Client: A lysine on a loop of 40S ribosomal protein S24 sits between acidic side chains from the VH and VL of an antibody Fv.

The target is: MNDTVTIRTRKFMSNRLLQRKQMVIDVLHPGKATVPKTEIREKLAIMYKTTPDVIFVFGFRTHFGGGKTTGFGMIYDSLDYAKKNEPKHRLARHGLYEKKKTSRKQRKECKNRMKKVRGTAKANVGAGKK

The starting Fv is: VH: EVQLVESGAEVKKPGSSVKVSCKASGDSFSEYIISWVRQAPGQGLEWMGGIYLIADKINYAQKFQGRVTITADESTSTAYMELSSLRSEDTAVYYCARENYDSSSSSYVTLYMDVWGQGTTVTVSS VL: QSALTQPASVSGSLGQSVTISCTGSSSIRGKQGGRSWYQQHPGKAPNLMIYDTKRASGVSNRFSGSKSGNTASLTISGLQAEDEADYYCSSLAKNYNDVFGGGTKLTVL

Predicted structure:
């Protein structure tokens, strides 16, 4: 009995403005629940001889009756182009972007350092310069 | 139905370069993976590098890094392999091959070369 | 020193079976790997026979592929004279480069 997961791509298109390739991904998974995106990315990386960190997959919908799921994929020429052109929420899902909470800490630290440099105001409680 | 036709045999002097062409018949050349494999007389197959046209990606075997350049012209459906600084040890038959994939295995994808060019004999002699 | 190890030669008599092994080093992707197998007659380009454990189109059912651990095997049953050739396995290295084994010369006695 075939319990394998098959990945097929179609409607492949090169997007030179965004330095990426775009495609429709069909996942054939008879008798199985939804396939993890990490598995789909790993198979695509082998198929296209690249690394998973430049591959972004999204928008999967399982067909009526199960066993087949269709979604979209983006493969960037490099990680730098991916970070530049990929939406932040998809970068975050793939562990390549942190939300602004870190930026808020950095901003508070920088603000406190500016206060110390001016020499006129005490640093606010809980803030530092950086 | 896909066929790969390579350029004719070449005789070269040491220190020169050779550029072998590989013309694909059939449609969808822009989706191909073209690999270059050489075979010295009496020796085994040796992968040199490949171009994945869909991904605009080129990989080279470490042994040939810096001496081999792989390119393609999509308008003519032709891939090229250029080997520079030729030595007598570079005397070999040079094949191009189209790679395909089988994604039906559980956790793995299998890559395989399902179409081969006829081979181009390059002889390096002084 | 290939990352894929094959015996240098094997032999068998007409009508019998032979098996050619292909064992991957740690530099080959996955312990259970898709190995592909190629047949090459003298003066000719290699010809795909097996990918993973599946026969390529037009290949006789006398050829079969199997795998166990980091070793793949090509088995040729009912040996015929035209089976005398060189056989290569290939796989993908961890760096995504293709690798060929050193090749196995099959002699049909």
């Amino acid at each position: 009995m075939n319990d394998t997961v098959t990945i097929r791509t179609r409607k492949f298109m090169s997007n030179r403005l965004l330095q990426r390739k775009q495609m429709v991904i069909d996942v054939l998974h008879p008798g199985k629940a939804t396939v993890p995106k990490t598995e789909i990315r790993e198979k695509l990386a082998i198929m296209y001889k690249t690394t998973p960190d430049v591959i972004f997959v999204f928008g999967f919908r399982t067909h009526f009756g199960g066993g087949k799921t269709t979604g979209f994929g983006m493969i960037y020429d490099s990680l730098d182009y991916a970070k530049k052109n990929e939406p932040k929420h998809r970068l975050a899902r793939h562990g390549l972007y942190e939300k602004k909470k870190t930026s808020r800490k950095q901003r508070k630290e920088c603000k406190n350092r500016m206060k110390k440099v001016r020499g006129t105001a005490k640093a606010n409680v809980g803030a530092g310069k950086k | 139905e896909v066929q790969l036709v390579e350029s004719g045999a070449e005789v070269k002097k040491p220190g020169s370069s050779v550029k072998v062409s590989c013309k694909a018949s059939g449609d969808s050349f822009s989706e191909y993976i073209i690999s270059w494999v050489r075979q010295a007389p009496g020796q085994g197959l040796e992968w040199m590098g490949g171009i994945y046209l869909i991904a605009d990606k080129i990989n080279y075997a470490q042994k040939f890094q810096g001496r081999v350049t792989i390119t393609a012209d999509e308008s003519t459906s032709t891939a090229y392999m250029e080997l520079s600084s030729l030595r007598s040890e570079d005397t070999a038959v040079y094949y191009c091959a189209r790679e395909n994939y089988d994604s039906s295995s559980s956790s793995y994808v299998t890559l395989y070369m399902d179409v081969w060019g006829q081979g181009t004999t390059v002889t390096v002699s002084s | 020193q290939s990352a894929l190890t094959q015996p240098a030669s094997v032999s068998g008599s007409l009508g019998q079976s032979v098996t050619i092994s292909c064992t991957g080093s740690s530099s080959i992707r996955g312990k259970q790997g898709g190995r592909s197998w190629y047949q090459q007659h003298p003066g000719k380009a290699p010809n795909l026979m097996i990918y993973d454990t599946k026969r390529a189109s037009g290949v006789s059912n006398r050829f079969s592929g199997s795998k166990s651990g980091n070793t793949a095997s090509l088995t040729i049953s009912g040996l015929q004279a035209e089976d005398e050739a060189d056989y290569y396995c290939s796989s993908l290295a961890k760096n995504y480069n293709d690798v060929f084994g050193g090749g196995t010369k099959l002699t049909v006695l």

What surrounds that lysine?

Consultant: Target Lys49 forms salt bridges with VH Glu99 and VL Asp98. Beside it, a target helix presents Ile46, Met47 and Tyr48 to the antibody loops. All structures and binding outcomes here are computational estimates, and none has been measured. Numbering is sequential along each chain, and binder residues are marked VH or VL.

Client: The first step is VH p.Val109Ile in CDR-H3, where the valine rests against target Lys43, Ile46 and Met47. What happens?

Consultant: Predicted binding is reduced, so the start remains the working design. The variant cannot be placed reliably on the target, which leaves its contacts unknown. There may be little room against the helix for an extra carbon.

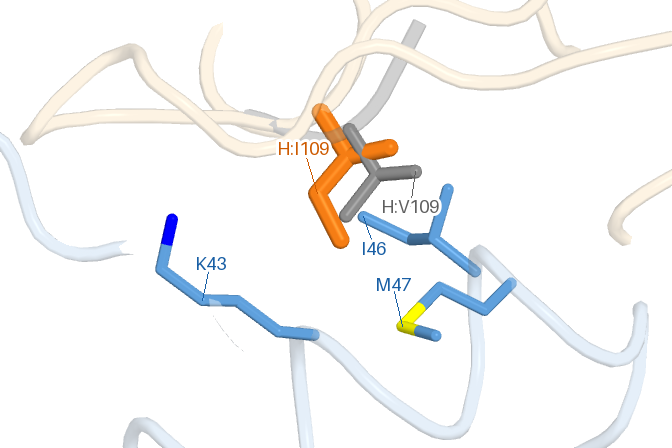
VH p.Val109Ile is shown with the old side chain gray, the new one orange, and target Lys43, Ile46 and Met47 blue. These views use one predicted model apiece and draw its polar contacts as dashes; some don't hold up in repeat predictions, and the text doesn't count them.

Client: In CDR-H2, VH Ile54 lies against target Phe12 and Tyr48. How does VH p.Ile54Tyr fare?

Consultant: It is a poorer predicted binder, and isoleucine stays. No trustworthy bound arrangement emerges, so it is only a guess that tyrosine is too bulky beside those rings.

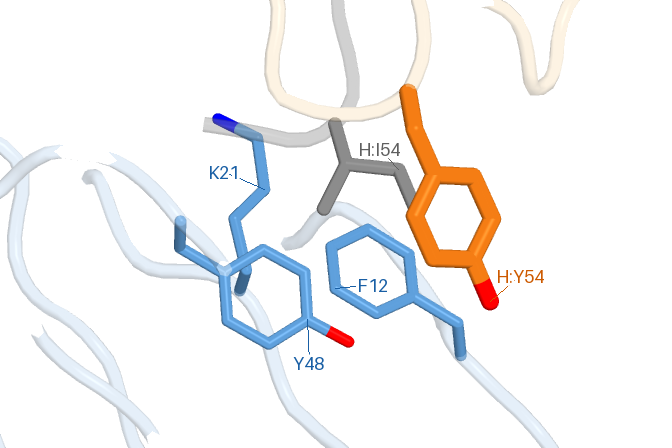
VH p.Ile54Tyr appears with target Phe12, Lys21 and Tyr48.

Client: What about VH p.Ser106Thr? That CDR-H3 serine only grazes target Thr4, Val5, Glu39 and Lys43.

Consultant: Predicted binding is essentially unchanged, so serine is kept. Threonine hydrogen-bonds to target Lys32 and the Asp3 backbone. Elsewhere, VH Tyr52 and VH Lys57 gain hydrogen bonds, while the tyrosine loses its packing against target Tyr48. Such bonds may do little more than replace bonds to water.

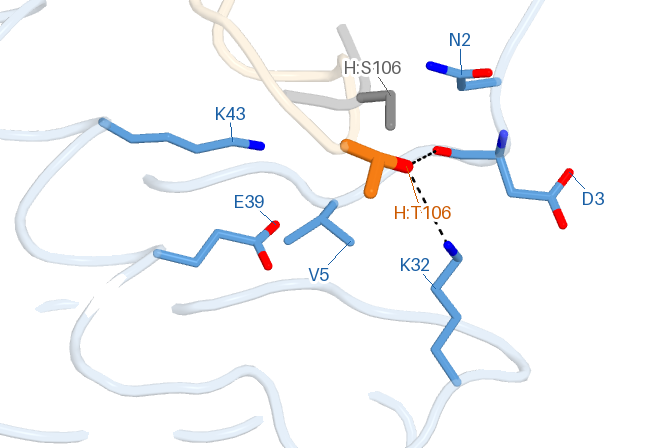
VH p.Ser106Thr is drawn among target Asn2, Asp3, Val5, Lys32, Glu39 and Lys43.

Client: VH Ser103, also in CDR-H3, touches target Ile7 and hydrogen-bonds to its backbone, while its own backbone bonds to target Lys43. What does VH p.Ser103Pro do?

Consultant: It is predicted to destabilize the complex and is dropped. The model is too uncertain to read contacts from, but proline lacks both a hydroxyl and a backbone NH, so it plausibly disrupts that bonding.

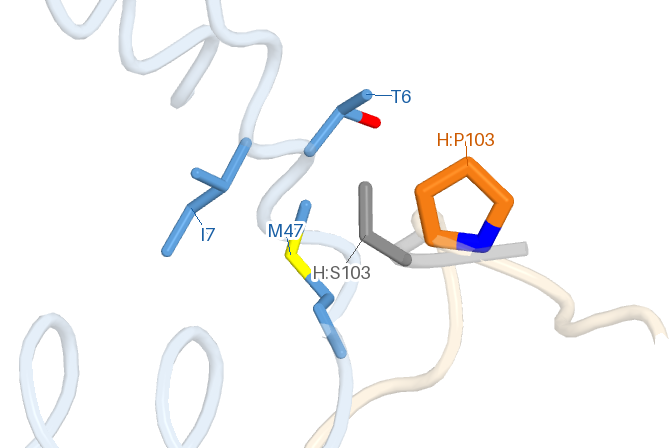
VH p.Ser103Pro is seen beside target Thr6, Ile7 and Met47.

Client: VH Ala55 in CDR-H2 just brushes target Lys21 and Tyr48. What comes of VH p.Ala55Leu?

Consultant: The modelled interface improves, and this becomes the working design. Leucine nestles against target Phe12, Lys21, Tyr48 and Ile75. It probably buries a largely nonpolar patch that alanine is too short to cover.

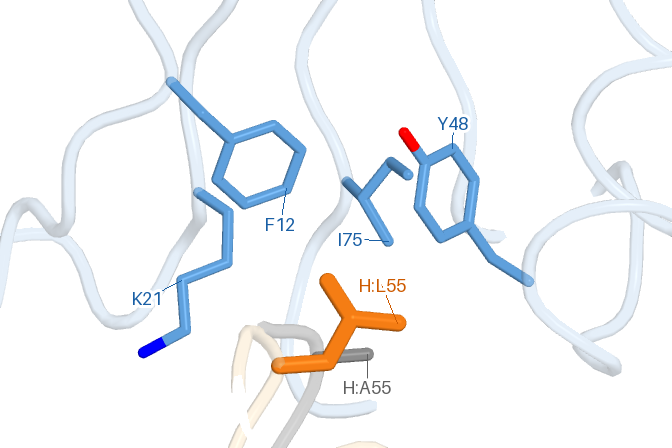
VH p.Ala55Leu is shown with target Phe12, Lys21, Tyr48 and Ile75.

Client: VH Ser103 still hydrogen-bonds with target Ile7 and Lys43. How about VH p.Ser103Glu?

Consultant: That replacement is computed to be unfavorable, so serine remains. Glutamate lies against target Thr6 and Ile7 without those hydrogen bonds, and VH Tyr52 loses its packing on target Tyr48. A long, charged side chain seems a poor substitute for a short hydroxyl next to the target backbone.

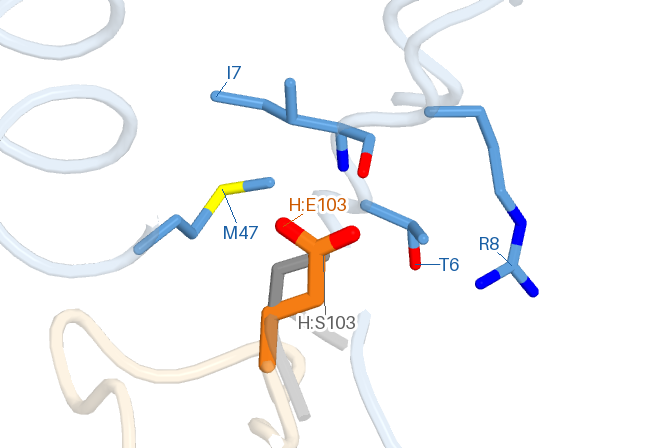
VH p.Ser103Glu appears near target Thr6, Ile7, Arg8 and Met47.

Client: In the working design, VH Ser106 only skims target Asp3. Does VH p.Ser106Asn matter?

Consultant: Predicted binding stays about level, and the replacement is not adopted. Asparagine makes fuller contact with target Asp3, but this spot near the target's N-terminus may be too peripheral to contribute much.

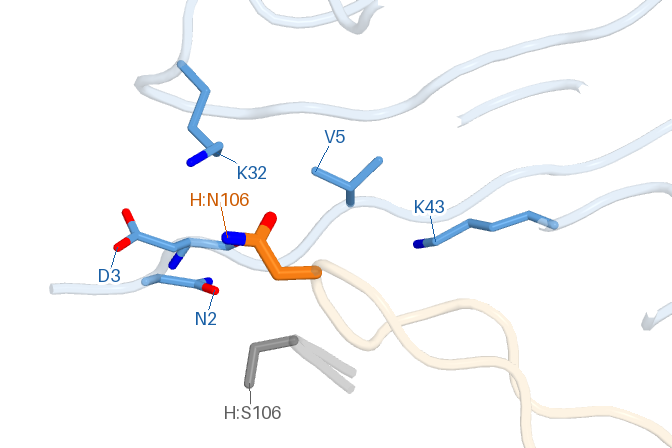
VH p.Ser106Asn is drawn with target Asn2, Asp3, Val5, Lys32 and Lys43.

Client: And VH p.Tyr108Asp, where the CDR-H3 tyrosine has glancing contact with target Glu42 and Lys43?

Consultant: It is computed to be roughly neutral, and tyrosine stays. Aspartate scarcely reaches target Ile46. VL Leu92 loses contact with that same residue, and VL Tyr96 loses a hydrogen bond to the target Thr50 backbone. The contacts do not explain why those losses cost so little.

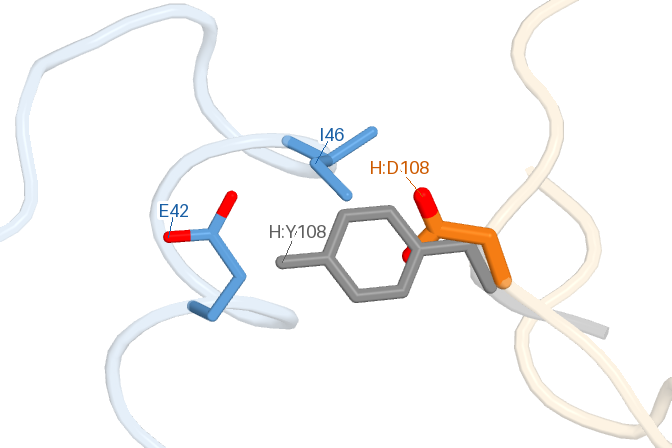
VH p.Tyr108Asp is seen with target Glu42 and Ile46.

Client: VH Leu55 sits against target Phe12, Lys21, Tyr48 and Ile75. What follows from VH p.Leu55Gln?

Consultant: The modelled interface deteriorates, so leucine is retained. Glutamine still meets target Lys21 and Tyr48, and its backbone hydrogen-bonds to the lysine, but Phe12 and Ile75 drop out. Since the side chains are similar in size, nonpolar character likely matters here as well as reach.

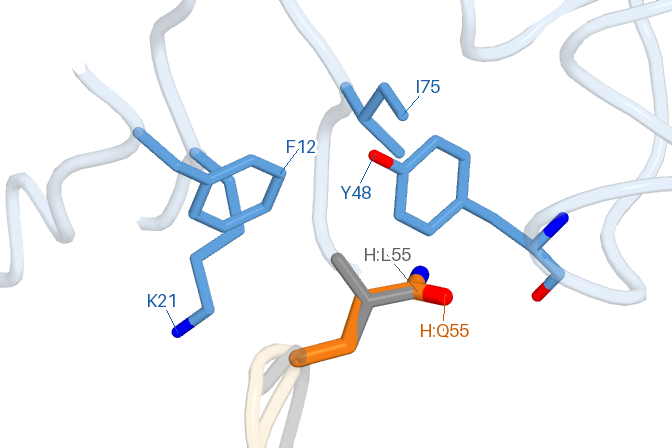
VH p.Leu55Gln is shown beside target Phe12, Lys21, Tyr48 and Ile75.

Client: VH Tyr101 in CDR-H3 leans on target Met47. What is the effect of VH p.Tyr101Ile?

Consultant: Predicted binding is reduced, and tyrosine is kept. Isoleucine also touches target Met47, so the contacts alone give no explanation. A flat aromatic ring may suit methionine better than a branched side chain does.

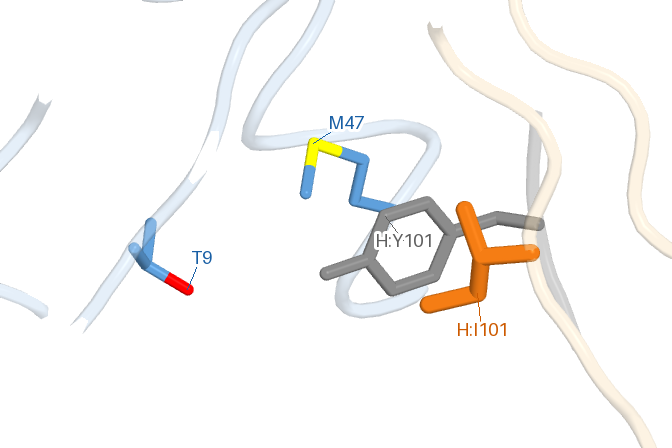
VH p.Tyr101Ile appears with target Thr9 and Met47.

Client: VL Gln32 in CDR-L1 has no consistent contact with the target. What happens with VL p.Gln32Tyr?

Consultant: This step is predicted to stabilize the complex and enters the working design. Tyrosine lies along target Glu39, Glu42 and Lys43, probably using the carbon stems of these charged helix residues as a packing surface. Meanwhile, VH Ser103 trades its bond to target Lys43 for a backbone-to-backbone hydrogen bond with Ile7.

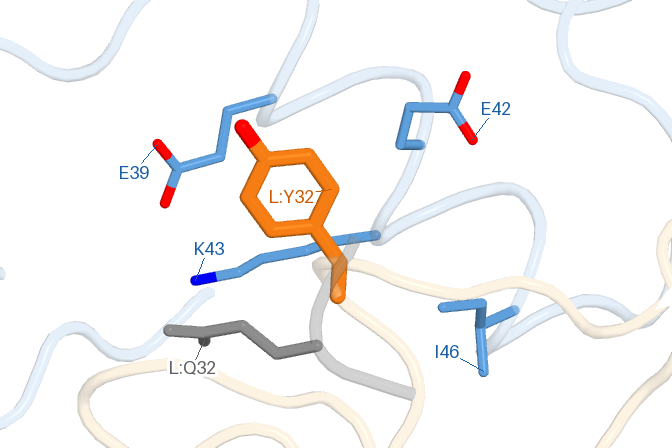
VL p.Gln32Tyr is drawn with target Glu39, Glu42, Lys43 and Ile46, the old binder overlaid on the new pose.

Client: VH Val109 still meets target Lys43, Ile46 and Met47. How does VH p.Val109Leu compare?

Consultant: It is a far poorer predicted binder, so valine stays. Leucine touches the same residues, and VL Tyr96 even gains packing. However, VH Ser103 loses its backbone pairing with target Ile7, and VL Leu92 comes away from target Lys49. Together with the isoleucine result, this suggests a tight space where added bulk displaces other contacts.

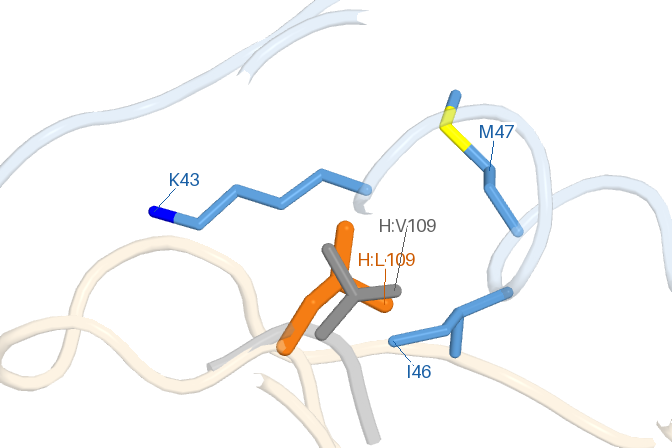
VH p.Val109Leu is seen against target Lys43, Ile46 and Met47.

Client: What about VL p.Tyr32Asn, at the tyrosine lying along target Glu39, Glu42 and Lys43?

Consultant: It is computed to be unfavorable and is set aside. Like the original glutamine, asparagine finds no lasting contact, which supports the idea that the ring's reach and breadth matter. The backbone pairing of VH Ser103 also goes, and VH Tyr52 switches its hydrogen bond from the target Met47 backbone to Lys49.

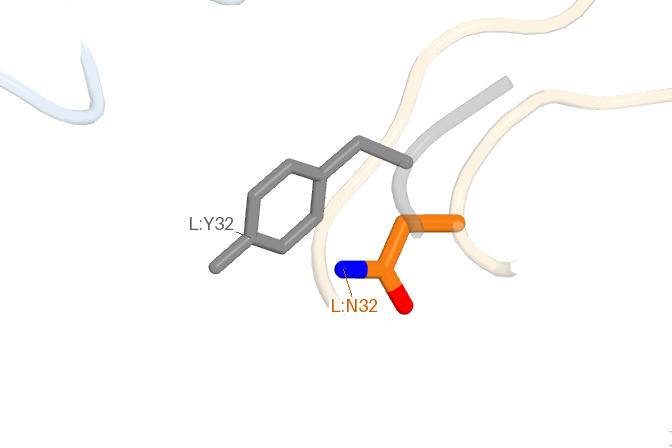
VL p.Tyr32Asn is shown with the old binder overlaid on the new pose and no target residue near enough to draw.

Client: VH Tyr52 in CDR-H2 rests on target Tyr48 and hydrogen-bonds to the Met47 backbone. What does VH p.Tyr52Thr give?

Consultant: Predicted binding is improved, and threonine is carried forward. It still touches target Tyr48 and now bonds to that residue's backbone. VH Ile54 gains packing on target Tyr48, as does VH Leu55 on target Thr50 and Ile75. The smaller residue may let the whole loop settle closer.

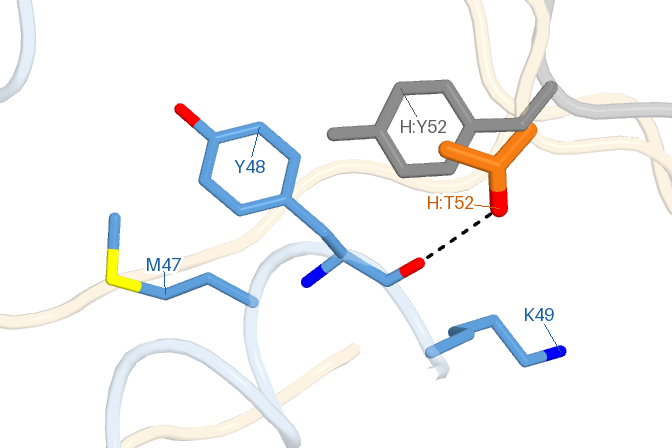
VH p.Tyr52Thr appears beside target Met47, Tyr48 and Lys49.

Client: With that threonine touching target Tyr48 and bonded to its backbone, how does VH p.Thr52Asp fare?

Consultant: The modelled interface deteriorates, so threonine remains. Aspartate loses the hydrogen bond and hardly meets target Tyr48. Small size alone seems insufficient: a carboxylate cannot donate a hydrogen bond as a hydroxyl can, and it is costly to bury.

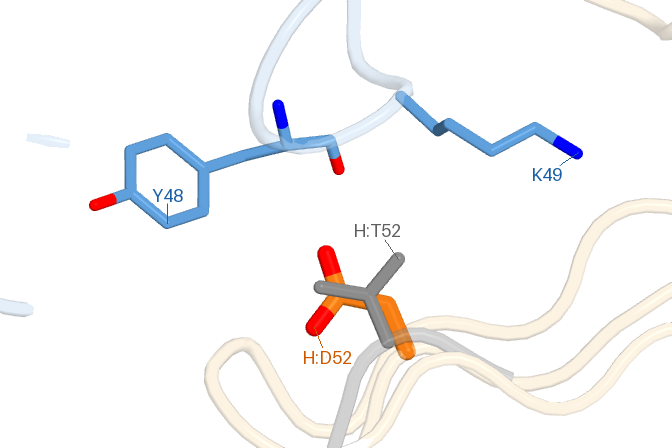
VH p.Thr52Asp is drawn with target Tyr48 and Lys49.

Client: VH Ser106 now lightly brushes target Asp3, Thr4, Val5 and Lys43. And VH p.Ser106Gly?

Consultant: There is no appreciable change in predicted binding, and serine stays. Glycine only grazes target Thr4 and Val5. As with threonine and asparagine, the side chain here appears to matter little.

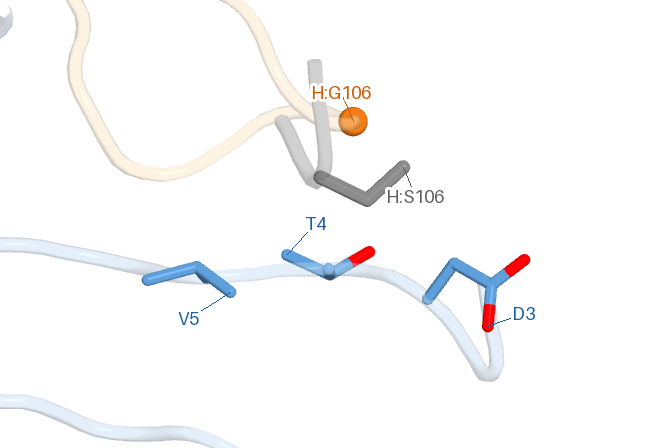
VH p.Ser106Gly is seen near target Asp3, Thr4 and Val5.

Client: VH Ser103 hydrogen-bonds to the target Ile7 backbone. What results from VH p.Ser103Thr?

Consultant: Predicted binding is about the same, so the working design keeps serine. Threonine preserves the bond and adds contact with target Ile7 and Met47. Set against proline and glutamate, this points to a small hydroxyl side chain as the useful feature.

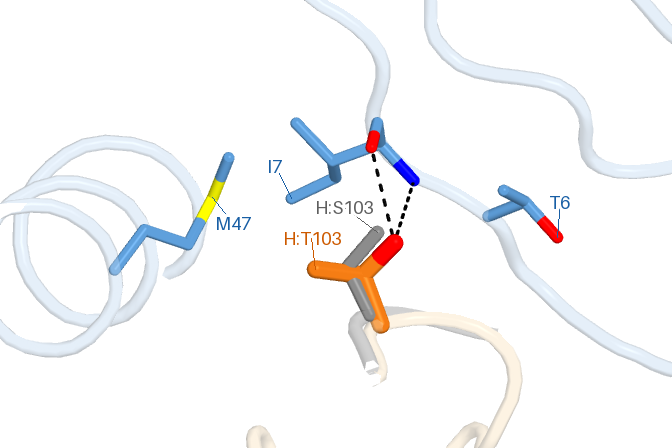
VH p.Ser103Thr is shown with target Thr6, Ile7 and Met47.

Client: Which design ranks highest overall?

Consultant: The one combining VH p.Tyr52Thr, VH p.Ala55Leu and VL p.Gln32Tyr. It is a far better predicted binder than the start, and its interface is modelled with confidence.

Its sequence is: VH: EVQLVESGAEVKKPGSSVKVSCKASGDSFSEYIISWVRQAPGQGLEWMGGITLILDKINYAQKFQGRVTITADESTSTAYMELSSLRSEDTAVYYCARENYDSSSSSYVTLYMDVWGQGTTVTVSS VL: QSALTQPASVSGSLGQSVTISCTGSSSIRGKYGGRSWYQQHPGKAPNLMIYDTKRASGVSNRFSGSKSGNTASLTISGLQAEDEADYYCSSLAKNYNDVFGGGTKLTVL

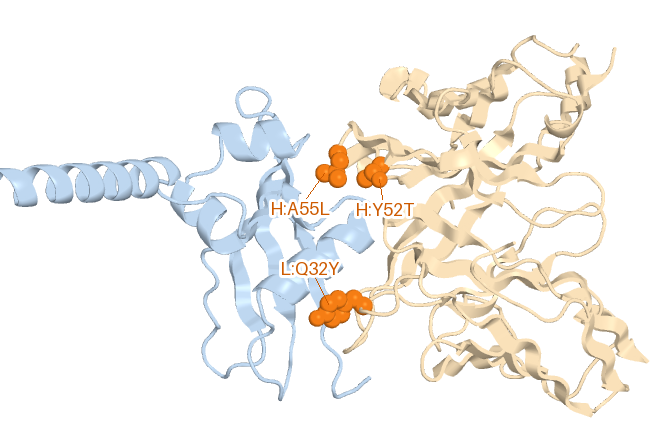
The whole final complex has the target in pale blue, the binder in pale orange, and side chains that differ from the start as orange spheres.

Client: So what does this target want from a binder?

Consultant: The predictions favor nonpolar side chains at VH 54 and VH 55, isoleucine and leucine, over the target patch around Phe12, Tyr48 and Ile75. Along the target helix, they favor a compact valine at VH 109 and aromatic rings at VH 101 and VL 32. Small hydroxyl residues suit VH 52 and VH 103, where they hydrogen-bond to the target backbone. VH Glu99 and VL Asp98 pair with target Lys49 in both the starting and final models, although no step tests them.

The predictions argue against extra bulk at VH 109, tyrosine at VH 54, alanine or glutamine at VH 55, isoleucine at VH 101 and amides at VL 32. They also disfavor aspartate at VH 52 and glutamate or proline at VH 103. VH 106 and VH 108 tolerate the replacements tried, with no predicted gain.